# Reshaping an antibody Fv against arsenate reductase

The target is arsenate reductase: MSEITIWHNPRCAKSRQTLELLRARGIEPKIVEYLKARPSVEQLRDAAKKLSARPADMMRKKEPAWRERDLNNAESDDDLFEAMFHEPVLIERPIVFRGDTAVIGRPPEAVLAII

The starting Fv, numbered sequentially along each chain: VH: EVQLVESGGGLVQPGGSLRLSCAASGFTLSSYDMNWVRQAPGKGLEWVGEIRNKRNGDTTHYAESVKGRFTISRDDSKNSLYLQMNSLKTEDTAVYYCARLARERSSRLHYYDYIDPWGQGTTVTVSS VL: DIVMTQTPLSLSVTPGQPASISCKSSQSLQISPGHSALNWVLQKPGQSPQRLIYEASNRFSGVPDRFSGSGSGTDFTLKISRVEAEDVGVYYCMQLYQTITFGQGTKLEIK

Co-folded model of the target and the binder:
């Protein structure tokens, strides 16, 4: 069985609920607390690829950093990946990975598509 | 003017404990990632650990050489950073610096990081 | 972990002559095109480190123009066009891409 990884924030209800759902299905994922172990730019690009999403679709647009960095006016995906690299709070959570795919656990039940 | 002043260094026996303090002035310490860096006598600079800014959850990260023995914390009311050092080894003998990770804008959407200020350092000697 | 390798570890330079220090990282430090998380710092004898260069090639205010940085990705160079007595000390490259890692340092002396 392919290893499952969760980018987890223990202070986030959806992140905790997603982890609980995985465990209820007998899965113990590799837990990455991305606020402690900041993802590299390459890991962020890989996440977007596995989500089949633009980087803006994996970001928390209501965070103050979004407005402060003027990200509505980003001219390229590189601007958004740089922003997430510098401000990990901009990363939407949780993100659950399996092989070449990923889903955002919002709602937590979305992870059922890849388990 | 921005300043960092370390204190709490001294002589301690192996296995002992020591708590270093770093007082910040001229800026709000909790708005920045803060770091501890050490330098053993006659050696180069070695990163010890960090505490991320309040916006990023106050999370901490440590060098493998100190993980499980050292703890970084912050007291926002005193604008101060701390390094609790437990189970000290002779290899921990060094001058300890606190240092701020500053961030400035280089263009419309780009920021760069650098270290400023550095404190003056406080000396820890671990010896039998 | 990102390993930073400096060469040479020691330089002895006649005043007025150039100096060059190489720094190589085990991983790319590129955040985006034109932006690498590489700093240079100088530690003069008996002092705390002080900033010189940010993003591989940009001098901080107050740093003389005889200092120049270049490189991107994994290979970086600090050059001093004409070494002066005040330049003595230990030069470190420092990556800020993932946590902080320093090179071993290059001790610059005047002969």
């Amino acid at each position: 069985m392919s290893e499952i990884t969760i980018w987890h924030n223990p202070r986030c209800a959806k992140s905790r609920q997603t982890l609980e759902l995985l465990r209820a299905r007998g899965i113990e994922p590799k837990i990455v607390e991305y606020l402690k172990a900041r993802p590299s730019v390459e890991q962020l690009r890989d996440a977007a690829k596995k989500l089949s999403a633009r980087p803006a679709d994996m970001m928390r647009k209501k965070e103050p950093a979004w407005r402060e960095r003027d990200l509505n006016n980003a001219e390229s995906d590189d601007d958004l990946f740089e922003a997430m690299f510098h401000e990990p709070v901009l990363i939407e959570r949780p993100i659950v990975f399996r092989g070449d795919t990923a889903v955002i656990g919002r709602p937590p039940e979305a992870v059922l598509a890849i388990i | 003017e921005v300043q960092l002043v370390e204190s709490g260094g001294g002589l301690v026996q192996p296995g002992g404990s020591l708590r270093l303090s770093c007082a910040a002035s001229g800026f709000t310490l909790s708005s920045y990632d803060m770091n501890w860096v050490r330098q053993a006598p006659g050696k180069g600079l070695e990163w010890v650990g960090e505490i991320r800014n309040k916006r990023n959850g106050d999370t901490t990260h440590y060098a493998e050489s100190v993980k499980g023995r050292f703890t970084i914390s912050r007291d926002d009311s005193k604008n101060s950073l701390y390094l609790q050092m437990n189970s000290l080894k002779t290899e921990d003998t060094a001058v300890y610096y606190c240092a701020r990770l500053a961030r400035e804008r280089s263009s419309r959407l780009h920021y760069y990081d650098y270290i400023d200020p550095w404190g003056q350092g406080t000396t820890v000697t671990v010896s039998s | 972990d990102i390993v930073m390798t400096q060469t040479p570890l020691s330089l002895s330079v006649t005043p007025g002559q150039p100096a060059s220090i190489s720094c190589k990282s085990s991983q790319s430090l590129q955040i985006s095109p034109g932006h690498s998380a590489l700093n240079w710092v100088l530690q003069k004898p008996g002092q705390s480190p002080q900033r010189l260069i940010y993003e591989a090639s940009n001098r901080f205010s107050g740093v003389p123009d005889r200092f120049s940085g270049s490189g991107s990705g994994t290979d970086f160079t600090l050059k001093i066009s004409r070494v002066e007595a005040e330049d003595v000390g230990v030069y470190y490259c420092m990556q800020l891409y993932q946590t902080i890692t320093f090179g071993q340092g290059t001790k610059l002396e005047i002969k």

All structures and binding effects described here are computed, and none has been measured.

## The loops of both chains

The first variant pairs heavy T59R in CDR-H2 with light S32T in CDR-L1, and it underperforms the starting design in silico. One change adds a long cationic side chain, the other a methyl group. Neither design docks convincingly, so contacts cannot explain the loss, and the start remains the incumbent.

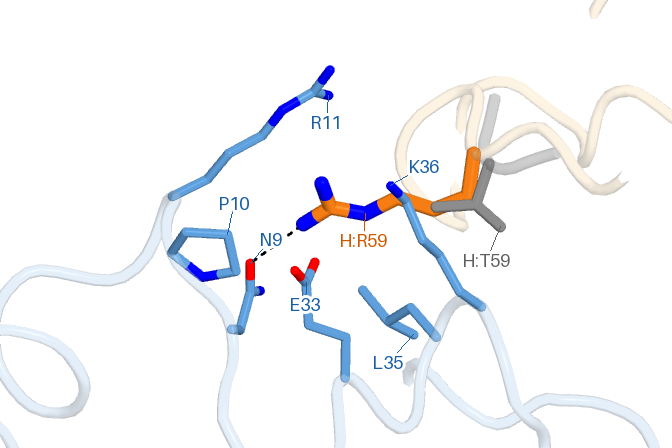
Heavy T59R near target R11, L35 and K36, with the old side chain gray, the new one orange and the target's residues blue. Dashes in these pictures mark polar contacts in a single prediction; a bond that most other predictions lack is treated as absent in the text.

Light I31D, on its own, is expected to hurt. CDR-L1 trades a branched hydrocarbon for a carboxylate, which may mean this position favors a nonpolar group, but the pose is too uncertain to tell.

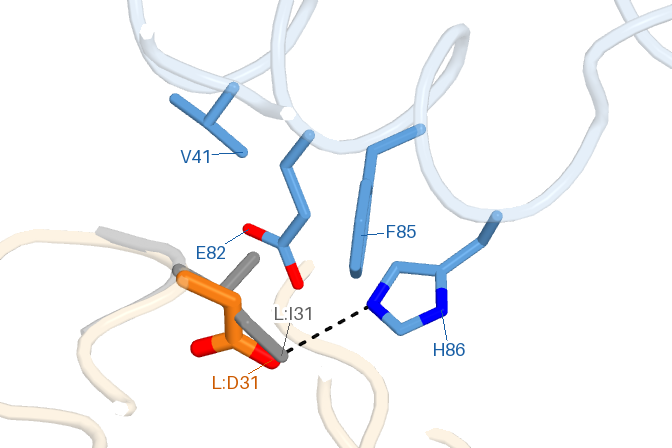
Light I31D with target V41, E82, F85 and H86.

Heavy H110A with light Y97F is inferior by the score. Each change removes a hydrogen-bonding group, an imidazole from CDR-H3 and a hydroxyl from CDR-L3. No reliable pose emerges, and either could be responsible.

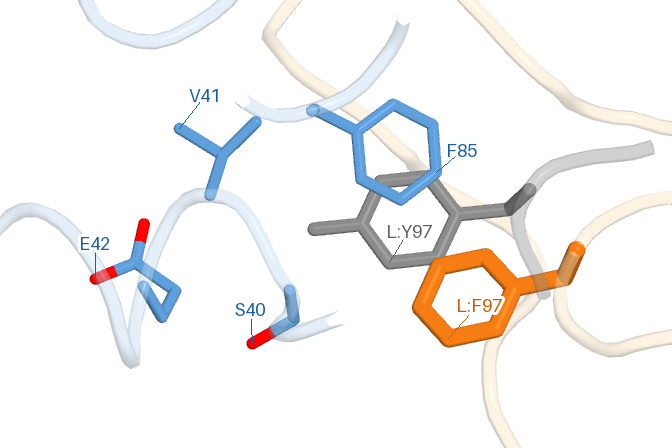
Light Y97F beside target S40, V41, E42 and F85.

Heavy Y111H, in CDR-H3, comes out about level by the score. It does yield a defined pose, in which the histidine hydrogen-bonds to target R69 and its backbone to target E82. Those contacts bring no clear advantage, so the tyrosine stays.

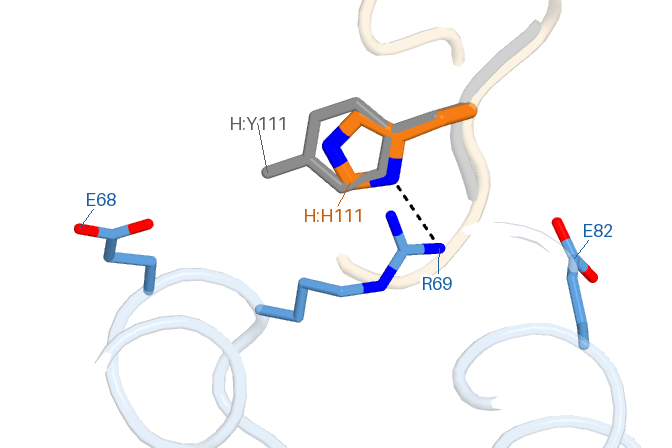
Heavy Y111H with target E68, R69 and E82.

Combining heavy N56R and light I31H is expected to hurt. CDR-H2 gains a positive charge and CDR-L1 again loses its isoleucine, but without a settled placement I cannot trace the cost to any contact.

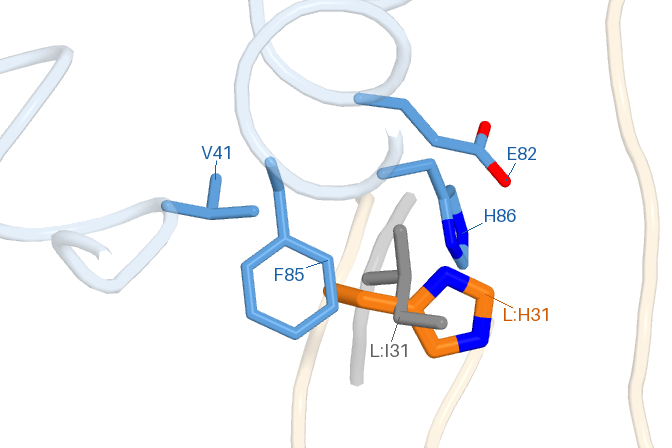
Light I31H near target V41, E82, F85 and H86.

The variant carrying light S32G and light Y97R underperforms in silico. Glycine removes a hydroxyl and frees the backbone, while arginine replaces an aromatic ring with a flexible cation. The docking remains unresolved.

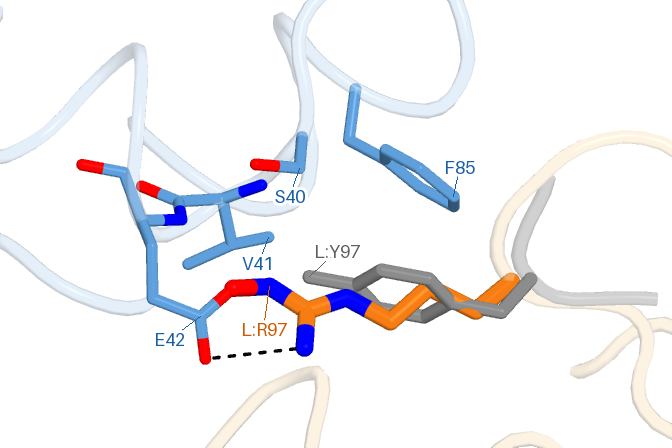
Light Y97R with target S40, V41, E42 and F85.

Light Y97R returns alongside heavy G57R, and this pair is also inferior by the score. Again there is no dependable pose. Suspicion falls on the shared arginine at light 97, although neither variant isolates it.

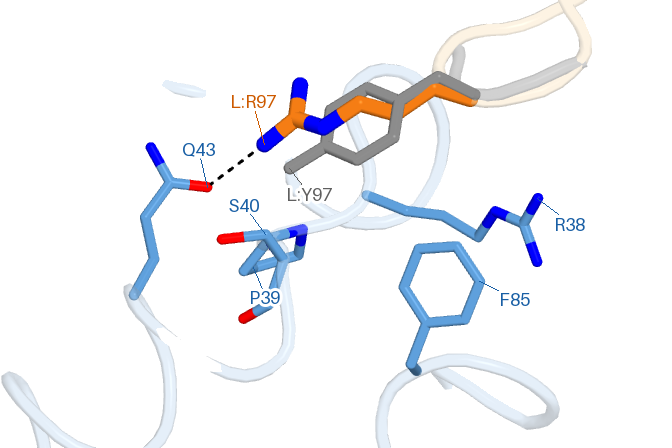
Light Y97R near target R38, S40 and F85, with the old binder laid onto the new pose.

## The heavy chain's second and third loops

Heavy R103Y with heavy H110N makes little difference in silico. CDR-H3 sheds a positive charge and swaps an imidazole for an amide, yet the Fv still finds no definite seat. Neither change is kept.

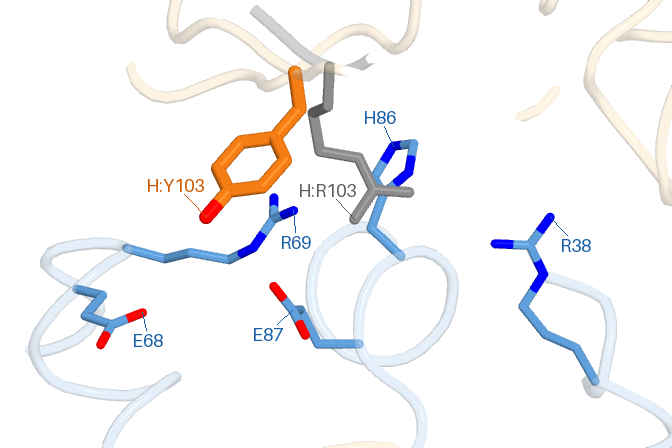
Heavy R103Y among target R38, R69, H86 and E87.

Together, heavy R55E, T59V and R103T are expected to hurt. They remove two arginines, add an acid and replace the hydroxyl at heavy 59 with a methyl. With the pose still doubtful, the cause is unclear, and the starting design remains the incumbent.

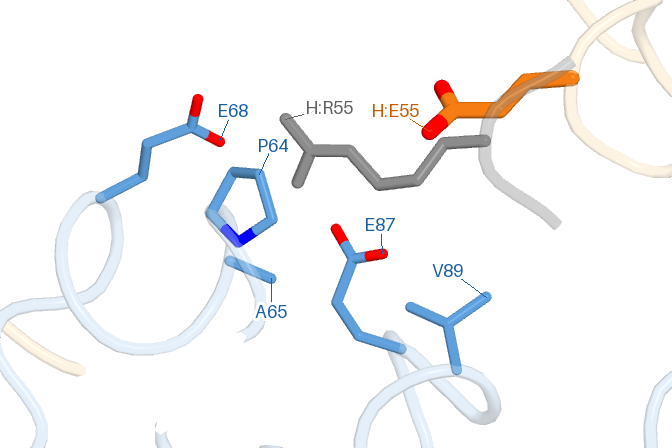
Heavy R55E with target E68, E87 and V89.

Heavy G57L plus heavy D113T outperforms the start in silico and becomes the incumbent. The Fv now has a well-defined pose, with heavy L57 resting against target L35, a natural pairing of aliphatic side chains. Heavy T113 makes no lasting contact with the target. The leucine offers the more visible explanation, but losing the aspartate could also reshape CDR-H3, so the credit belongs to the pair.

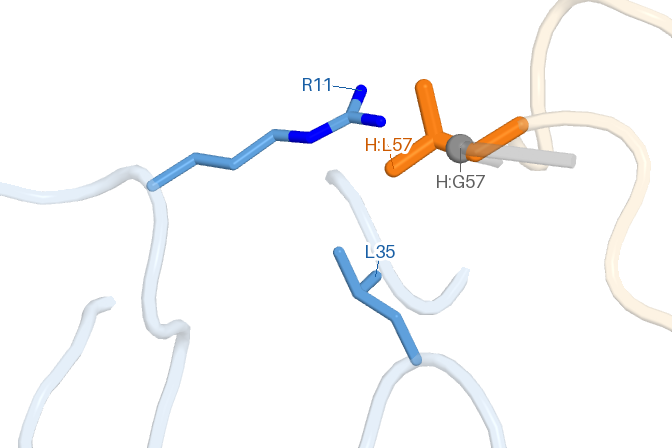
Heavy G57L beside target R11 and L35.

## CDR-H3 and its surroundings

Heavy L109F with light Q30E is superior by the score, and both changes carry forward. The leucine lay against target D70, A74 and D79; the phenylalanine keeps those neighbors and also reaches target N73 and E75. A broad ring plausibly covers this surface better, since even acidic residues offer methylene groups to pack against. Light 30 has no persistent target contact in either form.

Elsewhere, the backbone of heavy Y111 gains a hydrogen bond to target E82, while heavy R108 loses its salt bridge to target E75.

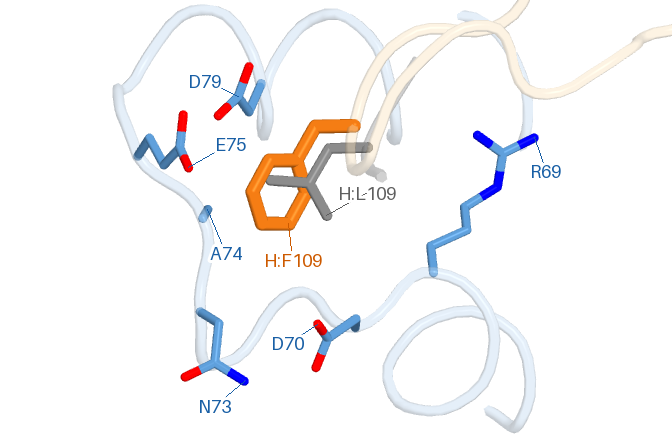
Heavy L109F with target D70, N73, A74, E75 and D79.

Heavy Y112F alone is expected to help, and it joins the incumbent. Neither ring engages the target steadily, so the contacts do not explain the gain. Removing the hydroxyl might improve how CDR-H3 packs within the Fv, but that is conjecture.

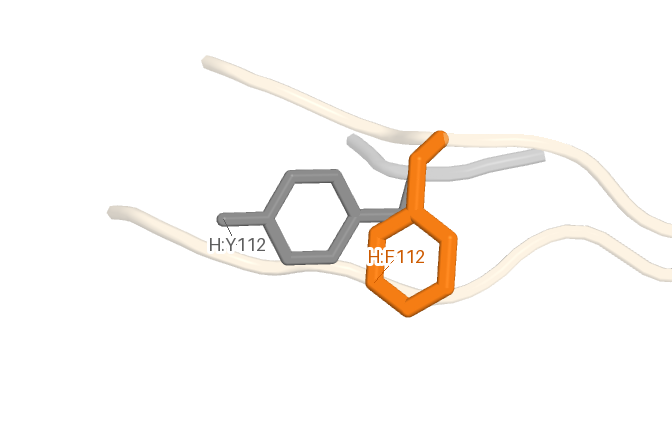
Heavy Y112F, with no target residue close enough to draw.

With heavy R105K, the score is essentially unchanged, and the incumbent keeps its arginine. That side chain only grazes target E68 and R69, and the lysine holds no steady contact. The charge is conserved, and so marginal a touch apparently contributes little.

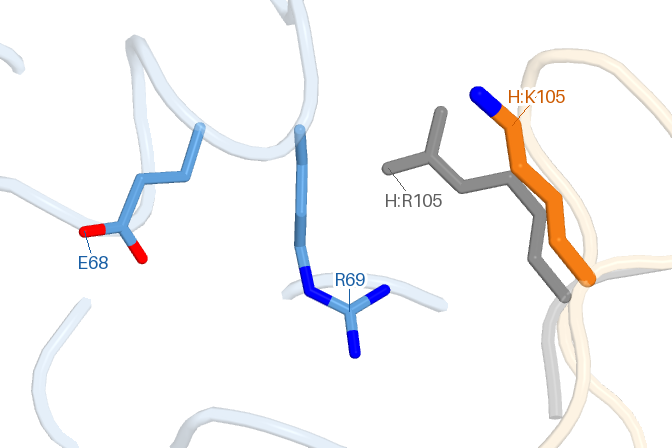
Heavy R105K near target E68 and R69.

## Around target L35, K36 and R38

A variant with heavy N56Q, heavy R103Q and light T99A outperforms the incumbent in silico and replaces it. Heavy N56 merely brushed target L35 and P88. Glutamine, one methylene longer, lies against target E87, P88 and V89, and hydrogen-bonds to E87 and the V89 backbone. Heavy R103 held a positive charge close to target R38, whereas the neutral glutamine hydrogen-bonds to target R69. Light 99 has no stable contact before or after.

Nearby, the backbone of heavy L57 gains a hydrogen bond to target R11, and heavy T59 settles against target L35 and bonds to its backbone. Light P33 loses its contact with target D78. Longer reach and relief of repulsion are both reasonable explanations, though neither is tested alone.

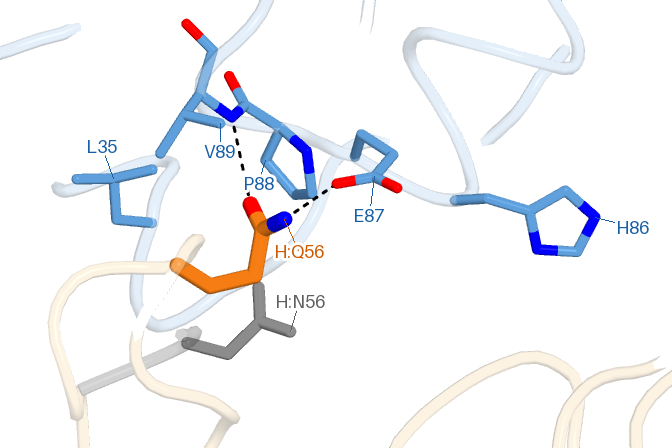
Heavy N56Q with target L35, E87, P88 and V89.

Heavy R52L and K54E together prove superior by the score and are retained. Heavy R52 was another cation close to target R38; the leucine removes that charge and just skims target K36. Heavy 54 makes no steady contact as either lysine or glutamate. My reading is that a less positive CDR-H2 better suits this basic stretch of the target.

The surrounding contacts shift too. Heavy Q56 leaves target E87 and hydrogen-bonds to the backbone of target L35, heavy L57 adds packing against target K36, and light P33 regains target D78. Heavy R55 loses its salt bridge to target E68.

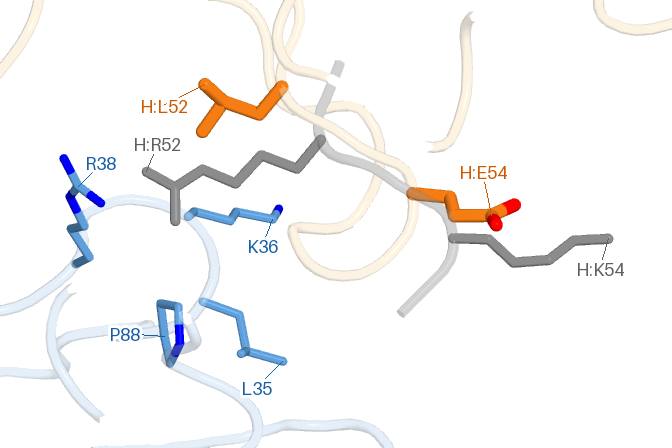
Heavy R52L and K54E with target L35, K36, R38 and P88.

Heavy T59D with heavy Q103D underperforms in silico by a wide margin, and both are discarded. In the incumbent, heavy T59 leans on target K36, while heavy Q103 hydrogen-bonds to target R69 and rests against target H86. With the aspartates, the Fv can no longer be placed reliably. Acids near lysine and arginine look attractive, but carboxylates are costly to bury, and aspartate has less reach than glutamine. Either change, or both, could account for the loss.

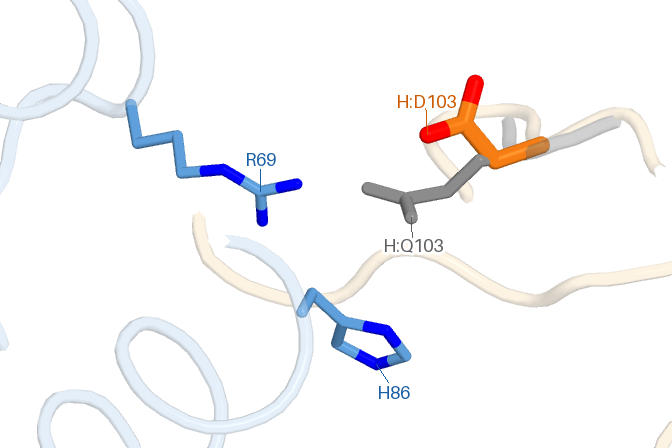
Heavy Q103D beside target R69 and H86.

## The whole interface

The best design carries heavy R52L, K54E, N56Q, G57L, R103Q, L109F, Y112F and D113T, with light Q30E and T99A. It is far superior to the start by the score, and its interface is predicted with confidence.

Its sequence: VH: EVQLVESGGGLVQPGGSLRLSCAASGFTLSSYDMNWVRQAPGKGLEWVGEILNERQLDTTHYAESVKGRFTISRDDSKNSLYLQMNSLKTEDTAVYYCARLAQERSSRFHYFTYIDPWGQGTTVTVSS VL: DIVMTQTPLSLSVTPGQPASISCKSSQSLEISPGHSALNWVLQKPGQSPQRLIYEASNRFSGVPDRFSGSGSGTDFTLKISRVEAEDVGVYYCMQLYQAITFGQGTKLEIK

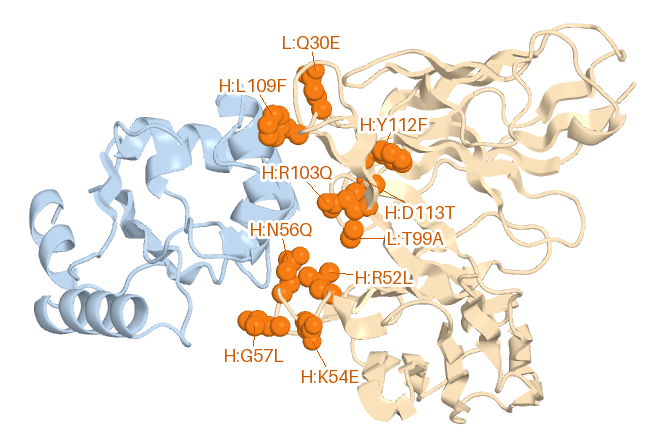
The final complex, with the target pale blue, the binder pale orange and the side chains that differ from the start as orange spheres.

Against target L35 and K36, the predictions favor uncharged side chains in CDR-H2: glutamine at heavy 56, leucine at 57 and threonine at 59. Framework residue heavy H61 bonds to the backbone of target K36. Positive charge has a place where it finds an acid, as heavy R55 does with target E87 and heavy R108 with target D70.

In CDR-H3, they favor a neutral amide at heavy 103, facing target R69 and H86, and an aromatic ring at heavy 109 over the patch around target A74. Heavy H110 hydrogen-bonds to target E82, while heavy Y111 lies against target R69 and bonds through its backbone to target E82 and H86. Phenylalanine is preferred to tyrosine at heavy 112 despite having no steady contact.

The light chain contributes through its original residues. Nonpolar light I31 covers target E82 and F85, polar light S32 bonds to target E82, and light P33 meets target D78. Light Y97 packs against target S40 and F85 and makes hydrogen bonds with target R38, E42 and the V41 backbone.

The predictions argue against aspartate at light 31. More tentatively, because those changes came in groups, they also disfavor arginines close to target R38, replacing light Y97, and placing aspartates together at heavy 59 and 103.